# Fitting a nanobody to a helical surface of a DUF4259 protein

The site considered here, on a DUF4259 domain-containing protein, poses a problem of mixed chemistry. Its helices set glycines and hydrophobic leucines beside glutamines, threonines and an arginine. A binder must cover the nonpolar surface while leaving polar groups with partners or access to water.

Target sequence: MSGLWGHGGAYQEWVEFLRRWAAFEPVDPGALPAVDEGTYDGDTMARLTAHAGRALGTRLQAWADTLVRAMEAATDEFSAGRELTQARTGLQSIRAVARHPGLPERLREQLGELVDRQVPDLQAQLERSLEEAARAEGPDTHWVEQRRRTLRDNALTRVLAQEPAPPAWQPSSGPRADAWAYDPAAAPRRRIVTD

Starting nanobody sequence: QVQLQESGGGLVQPGGSLRLSCAASGFLFSVQDMYWVRQAPEKGLEWVSTIGNLGDSKYYKDSVKGRFTVSRDNAKNTLYLQMNSLKPEDAAQYYCATDLGPSDELDYRGQGTQVTVSS

The two are predicted to dock like this:
């Protein structure tokens, strides 16, 4: 019952959203409140920033791992192209969270840079992996050449040319109470197995 | 394949300094929070320091605050721990670590580097 009738505040709602989203649990970004920087002190805003960075890092790593495995498993240029298209769609979803209009503009800029910087690096890494495979296989490498062309024609970097669609966001009519005292994930120390 | 390789340990006298390094590969280093943990003989793992993926979030165990400084160079995929004013109780095998998932537990660590502090 506590927190369901307004005691949680925007900070708590965002931290819970980020935790669930990073865990691939169902979430509704359209119901999130706006975070007013004037409501929170600098330590609290730093904790939110840390939560957001951590959640994005979790999602980006999972996204990259999924794409690498899918490209390794792809058996032809059609399936490889489909995996790249799905990867761009997944990345656009991550970019939309990083740019959520409920976040302060400075935080959106920081998170957007974190996300977007990964894209050309991963594209180049995939291209280098195919070049290495081509050298290892010798002159009869038409499948590698097809895969290389597919990677270029369906480049991950194409996602950067279009801003993600904003969520259908309708912020709550008032801020909820903040529940800073029970956010152990914002603590400076991580949980460590000490036994 | 996640790989973490620690270096920079050694034997120092009390009050001395060491700089530890951790070379990381096999994951998106720049988007992950990174950790230093340590283990003394016959003791469990102890958290020492955390550095967030946005660069300004640095945290320390109380007993090392003011003496240790964590930093990272994302261009080199390298994590650092500058240890000053070393005390005998700081002697341990030091590990860098990362959390690669929604789990609250640290999932990966390297083989470590030994720090020995003796008179």
């Amino acid at each position: 019952m506590s927190g369901l009738w307004g005691h949680g505040g925007a900070y708590q709602e965002w931290v819970e959203f980020l935790r669930r989203w990073a865990a691939f649990e169902p979430v509704d970004p359209g119901a999130l409140p706006a975070v007013d920087e004037g409501t929170y002190d600098g330590d609290t805003m730093a904790r939110l920033t840390a939560h957001a960075g951590r959640a994005l890092g979790t999602r980006l790593q999972a996204w990259a791992d999924t794409l690498v495995r899918a490209m390794e498993a792809a058996t032809d240029e059609f399936s490889a192209g489909r995996e790249l298209t799905q990867a761009r769609t997944g990345l656009q979803s991550i970019r939309a969270v990083a740019r959520h209009p409920g976040l302060p503009e400075r935080l959106r800029e920081q998170l957007g840079e974190l996300v977007d910087r990964q894209v050309p690096d991963l594209q180049a890494q995939l291209e280098r992996s195919l070049e290495e495979a081509a050298r290892a296989e010798g002159p009869d490498t038409h499948w590698v050449e097809q895969r290389r062309r597919t990677l270029r024609d369906n480049a991950l970097t194409r996602v950067l040319a279009q801003e993600p669609a904003p969520p259908a966001w309708q912020p709550s009519s008032g801020p909820r109470a903040d529940a800073w005292a029970y956010d152990p994930a914002a603590a400076p120390r991580r949980r460590i197995v000490t036994d | 394949q996640v790989q973490l390789q620690e270096s920079g340990g050694g034997l120092v006298q009390p009050g001395g300094s060491l700089r530890l390094s951790c070379a990381a590969s096999g994951f998106l280093f720049s988007v992950q929070d990174m950790y230093w943990v340590r283990q003394a003989p016959e003791k469990g793992l102890e958290w020492v320091s955390t550095i967030g993926n946005l660069g300004d979030s640095k945290y320390y165990k109380d007993s090392v605050k003011g003496r240790f400084t964590v930093s990272r160079d994302n261009a080199k995929n390298t994590l650092y721990l500058q240890m000053n004013s070393l005390k005998p109780e700081d002697a341990a095998q030091y590990y860098c670590a990362t959390d690669l998932g929604p789990s609250d537990e640290l999932d990966y660590r390297g083989q470590g580097t030994q720090v020995t502090v003796s008179s």

Numbering is sequential along each chain, without an antibody scheme, and CDR1 to CDR3 are the nanobody's variable loops. All structures and outcomes below are computed rather than measured, and real binding may differ. Each design makes one swap in the running best and is compared with it.

## 1. L54I

The swap L54I, in CDR2, is strongly favored by the calculation. Leucine lies against target T49, G53 and L114, whereas isoleucine keeps T49 and meets target Q110 and L111 instead. Binder V31 also loses contact with target L114. Since these side chains are isomers, the gain probably comes from shape, with a branch nearer the backbone fitting this patch better. I54 is carried forward.

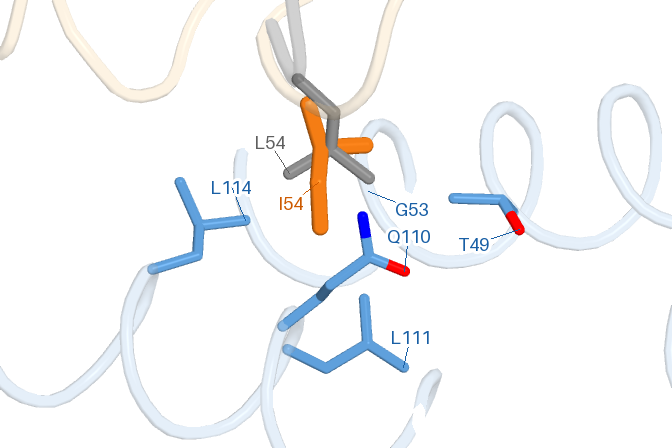
L54I beside target T49, G53, Q110, L111 and L114, with the old side chain gray, the new one orange and the target's residues blue. The close-ups each come from a single predicted structure, whose polar contacts are dashed; the text counts only contacts that most of the models share.

## 2. L28Y

In CDR1, L28Y is predicted to be severely damaging. Leucine nestles against target L60, Q61 and A64, and its backbone hydrogen-bonds to Q61. With tyrosine, the nanobody cannot be placed reliably, perhaps because the larger ring does not fit there. The running best keeps L28.

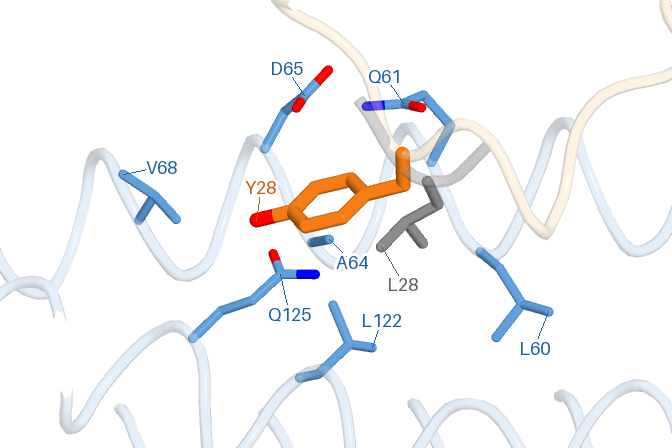
L28Y near target L60, Q61, A64 and D65.

## 3. Q32H

The calculation favors Q32H, also in CDR1. Glutamine hydrogen-bonds to target Q61, and histidine keeps that bond while also resting against the residue. Its ring plausibly adds contact surface without sacrificing polarity. The nanobody also repositions, separating its framework W47 from target I192, so the cause may not be purely local. This design becomes the running best.

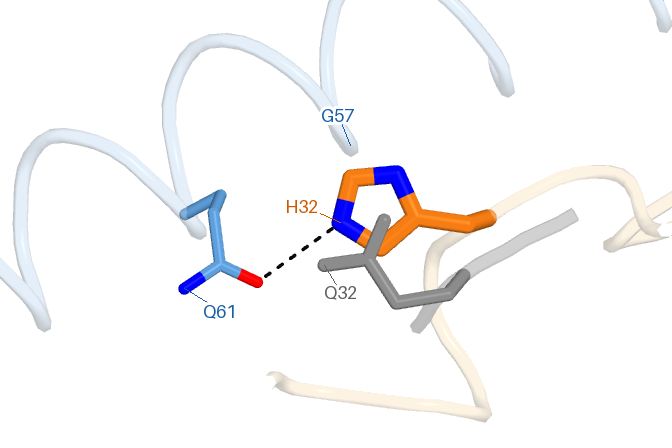
Q32H with target G57 and Q61.

## 4. K58T

K58T, in CDR2, is predicted to be tolerated, with little change either way. Neither lysine nor threonine makes a consistent contact with the target, which may be why losing the charge matters so little. The swap is not kept.

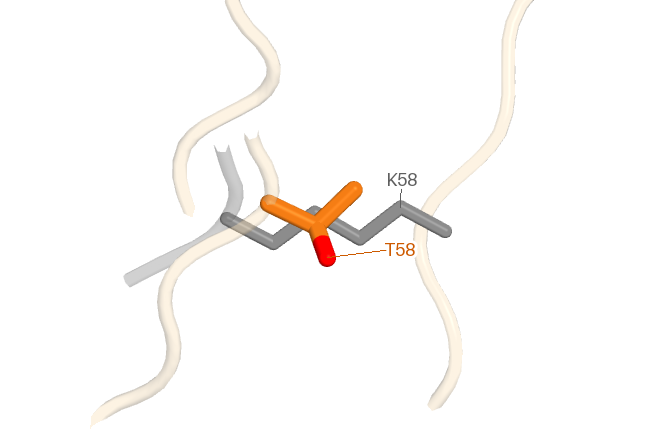
K58T, with no target residue near enough to draw.

## 5. F27V

The CDR1 swap F27V is disfavored. Both side chains only graze target Q61, and binder I54 even gains contacts with target G53 and L114, so the contacts do not explain the loss. One possibility is that phenylalanine supports the shape of its own loop. F27 stays.

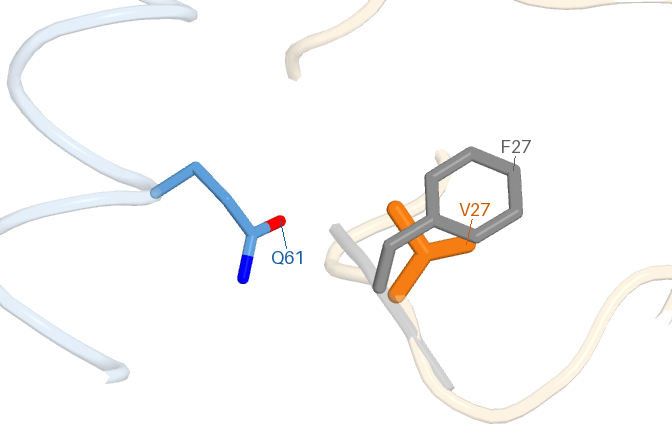
F27V beside target Q61.

## 6. S30M

The calculation strongly disfavors S30M in CDR1. Serine's hydroxyl hydrogen-bonds to target Q118, while the methionine design yields no dependable complex. Either the missing hydroxyl or the added bulk could be responsible, and this swap alone cannot separate them. S30 is retained.

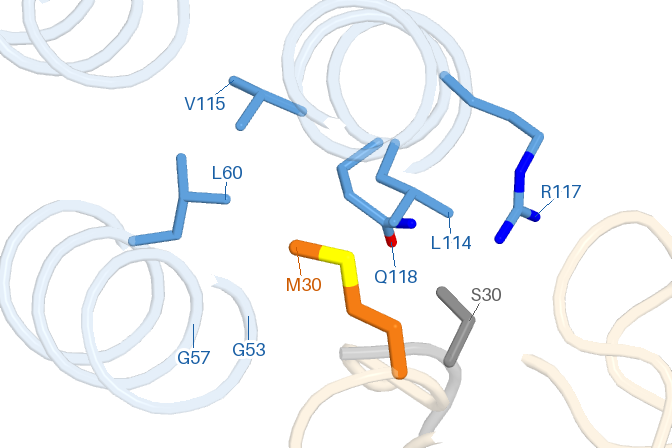
S30M among target G57, L60, L114 and Q118.

## 7. S30G

At the same position, S30G is predicted to be about neutral. Glycine gives up the hydrogen bond and only brushes target L114 and Q118. The bond therefore seems dispensable, making bulk the likelier trouble with methionine. With nothing gained, the running best keeps serine.

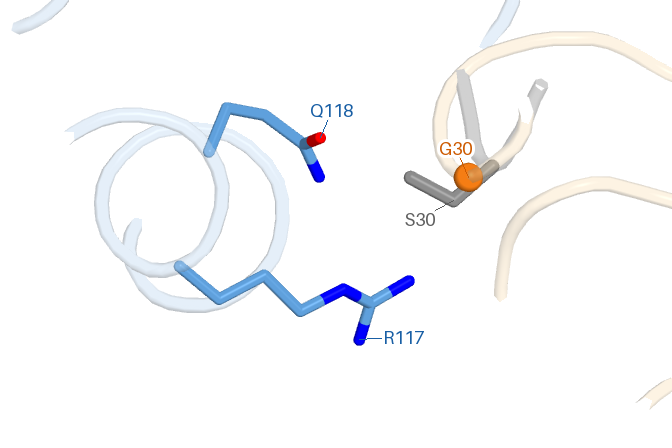
S30G near target R117 and Q118.

## 8. I54L

I54L, which restores the original CDR2 residue with binder H32 now present, is disfavored by the calculation. The nanobody moves, and leucine again touches target T49, G53 and L114, leaving Q110 and L111. Isoleucine is thus preferred in both backgrounds, which supports the argument from shape, and it remains.

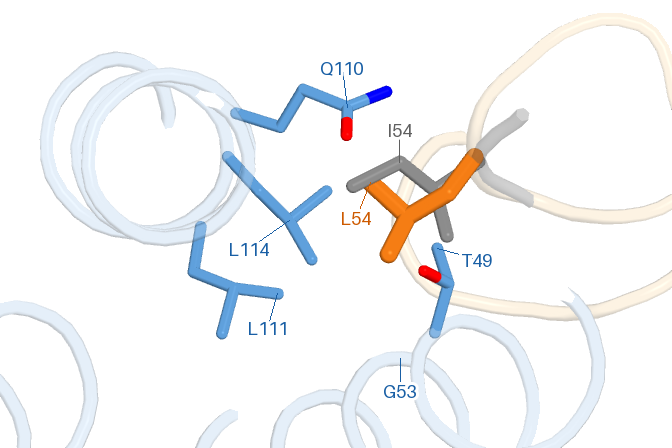
I54L with target T49, G53, Q110, L111 and L114.

## 9. D104E

In CDR3, D104E is tolerated without a predicted gain. Aspartate forms a salt bridge with target R54, whereas glutamate, one methylene longer, lies against target Y182. The new contact may offset the old, or neither may contribute much. D104 is left in place.

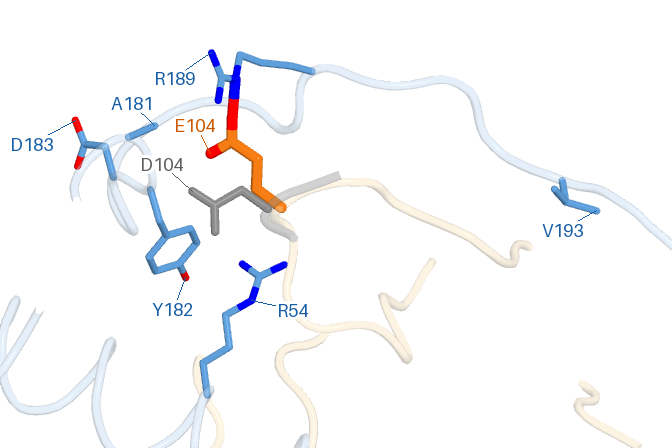
D104E near target R54, Y182 and R189.

## 10. D107K

Reversing a CDR3 charge with D107K makes no appreciable difference to the prediction. Aspartate pairs with target R191, and lysine finds no lasting partner. That salt bridge, near the target's C terminus and outside the helical site, appears to count for little. The running best is unchanged.

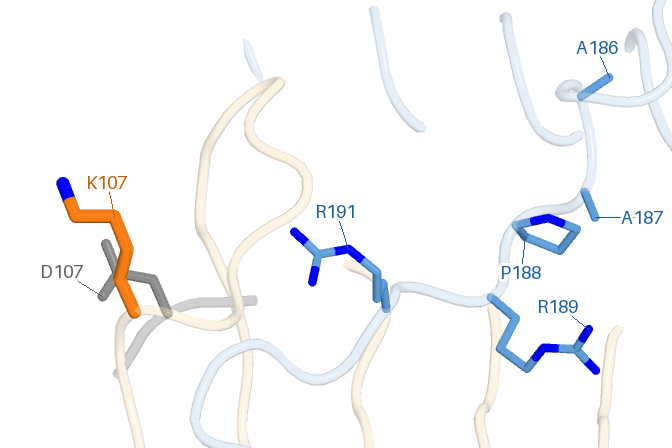
D107K beside target P188, R189 and R191.

## 11. L28V

L28V, in CDR1, is heavily disfavored. Where leucine fits against target L60, Q61 and A64, valine gives no trustworthy arrangement of the two proteins. It is still hydrophobic, but shorter and branched closer to the backbone. Together with the tyrosine result, this suggests a need for leucine's particular size and shape. L28 stays.

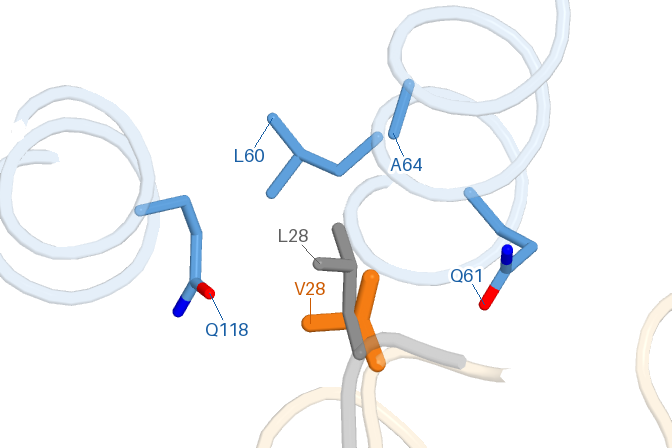
L28V with target L60, Q61, A64 and Q118.

## 12. V31H

Another CDR1 swap, V31H, is predicted to be highly damaging. Valine sits among target G57, L60, L114 and Q118, while the histidine design's placement is too uncertain to assign contacts. A larger, polar ring probably suits this close, largely nonpolar space poorly. The running best retains V31.

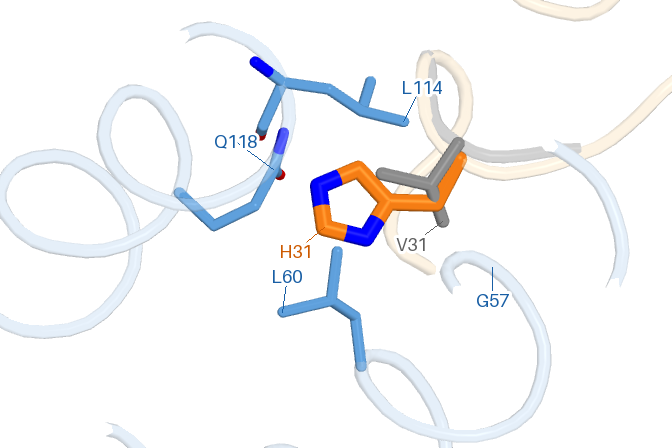
V31H overlaid on the earlier design's pose, with target G57, L60, L114 and Q118.

## 13. D107G

The calculation is essentially indifferent to D107G in CDR3. The salt bridge to target R191 disappears and the nanobody settles differently. Binder D33 now touches target R54, binder D99 loses its salt bridge to that arginine, and binder L45 leaves target I192. These changes may be minor or may cancel out, and the swap is not adopted.

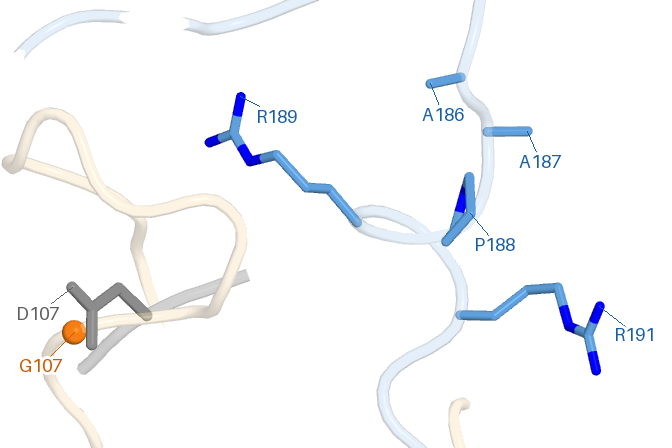
D107G near target P188, R189 and R191.

## 14. D107E

D107E, which preserves the charge, is predicted to be tolerated but no better. Glutamate merely skims target I192 instead of pairing with target R191, and binder E105 also loses contact with that arginine. Acidic, basic and glycine residues all fare alike here, suggesting that this position carries little of the interface. Aspartate remains.

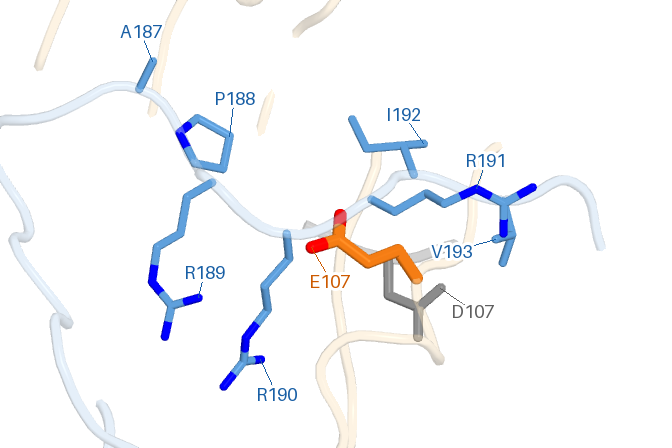
D107E beside target R190, R191 and I192.

## 15. N53Y

N53Y, in CDR2, is strongly disfavored by the calculation. Asparagine rests on target G53 and hydrogen-bonds to its backbone. Tyrosine keeps these interactions, adds a bond to the backbone of target G57 and reaches target L114, while binder I54 gains contact with target G53. These extra contacts do not account for the outcome, although accommodating the ring might strain the loop. The running best keeps N53.

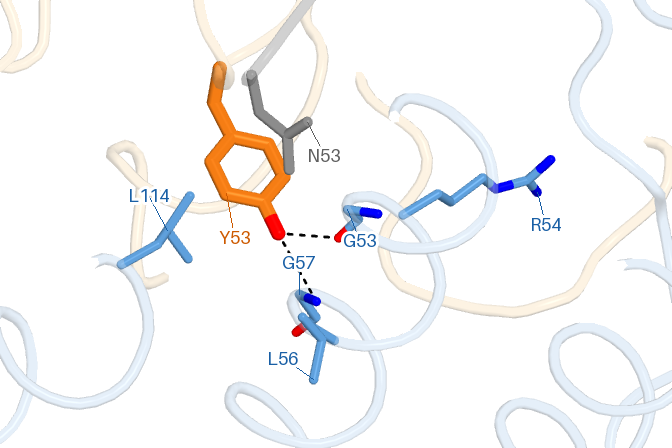
N53Y with target G53, R54, G57 and L114.

## 16. D99G

The CDR3 swap D99G is predicted to be advantageous. Aspartate forms a salt bridge with target R54, and glycine has no persistent contact of its own. The nanobody resettles, however: its H32 meets target G57, its G101 backbone hydrogen-bonds to target T58, and its P102 lies against target A22. Meanwhile, binder L45 and E105 let go of target I192 and R191, respectively. Glycine's small size and backbone freedom may let CDR3 fit the helices more closely. G99 joins the running best.

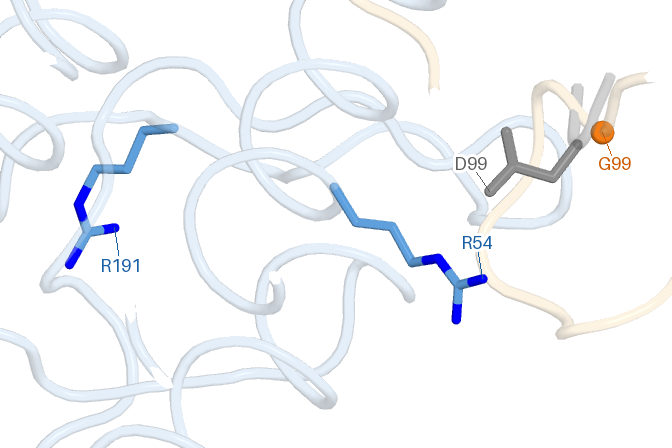
D99G with target R54 and R191.

## What this target wants from a binder

The best design overall combines L54I, Q32H and D99G. The calculation strongly favors it over the start and predicts its interface with confidence.

Final sequence: QVQLQESGGGLVQPGGSLRLSCAASGFLFSVHDMYWVRQAPEKGLEWVSTIGNIGDSKYYKDSVKGRFTVSRDNAKNTLYLQMNSLKPEDAAQYYCATGLGPSDELDYRGQGTQVTVSS

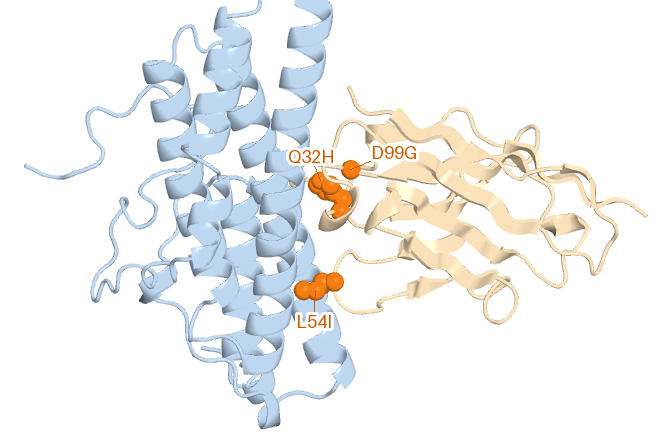
The final complex, with the target pale blue, the binder pale orange and the side chains that differ from the start as orange spheres.

The predictions favor a closely fitted hydrophobic center. Binder position 28 calls for leucine against target L60, Q61 and A64, and position 31 suits a compact valine beside target G57, L60 and L114. At binder position 54, isoleucine is preferred for the patch formed by target T49, Q110 and L111.

Around this center, they favor binder H32 for bonding and packing with target Q61, binder N53 against the backbone of target G53, and a small residue at position 30. Phenylalanine at binder position 27 and glycine at 99 seem to help indirectly. Binder positions 58, 104 and 107 tolerate the swaps tried.

The predictions argue against larger side chains at binder positions 28, 30, 31 and 53, and against trimming 27 or 28 to valine. On this surface, fit to the helices appears to matter more than keeping a salt bridge or simply adding contacts.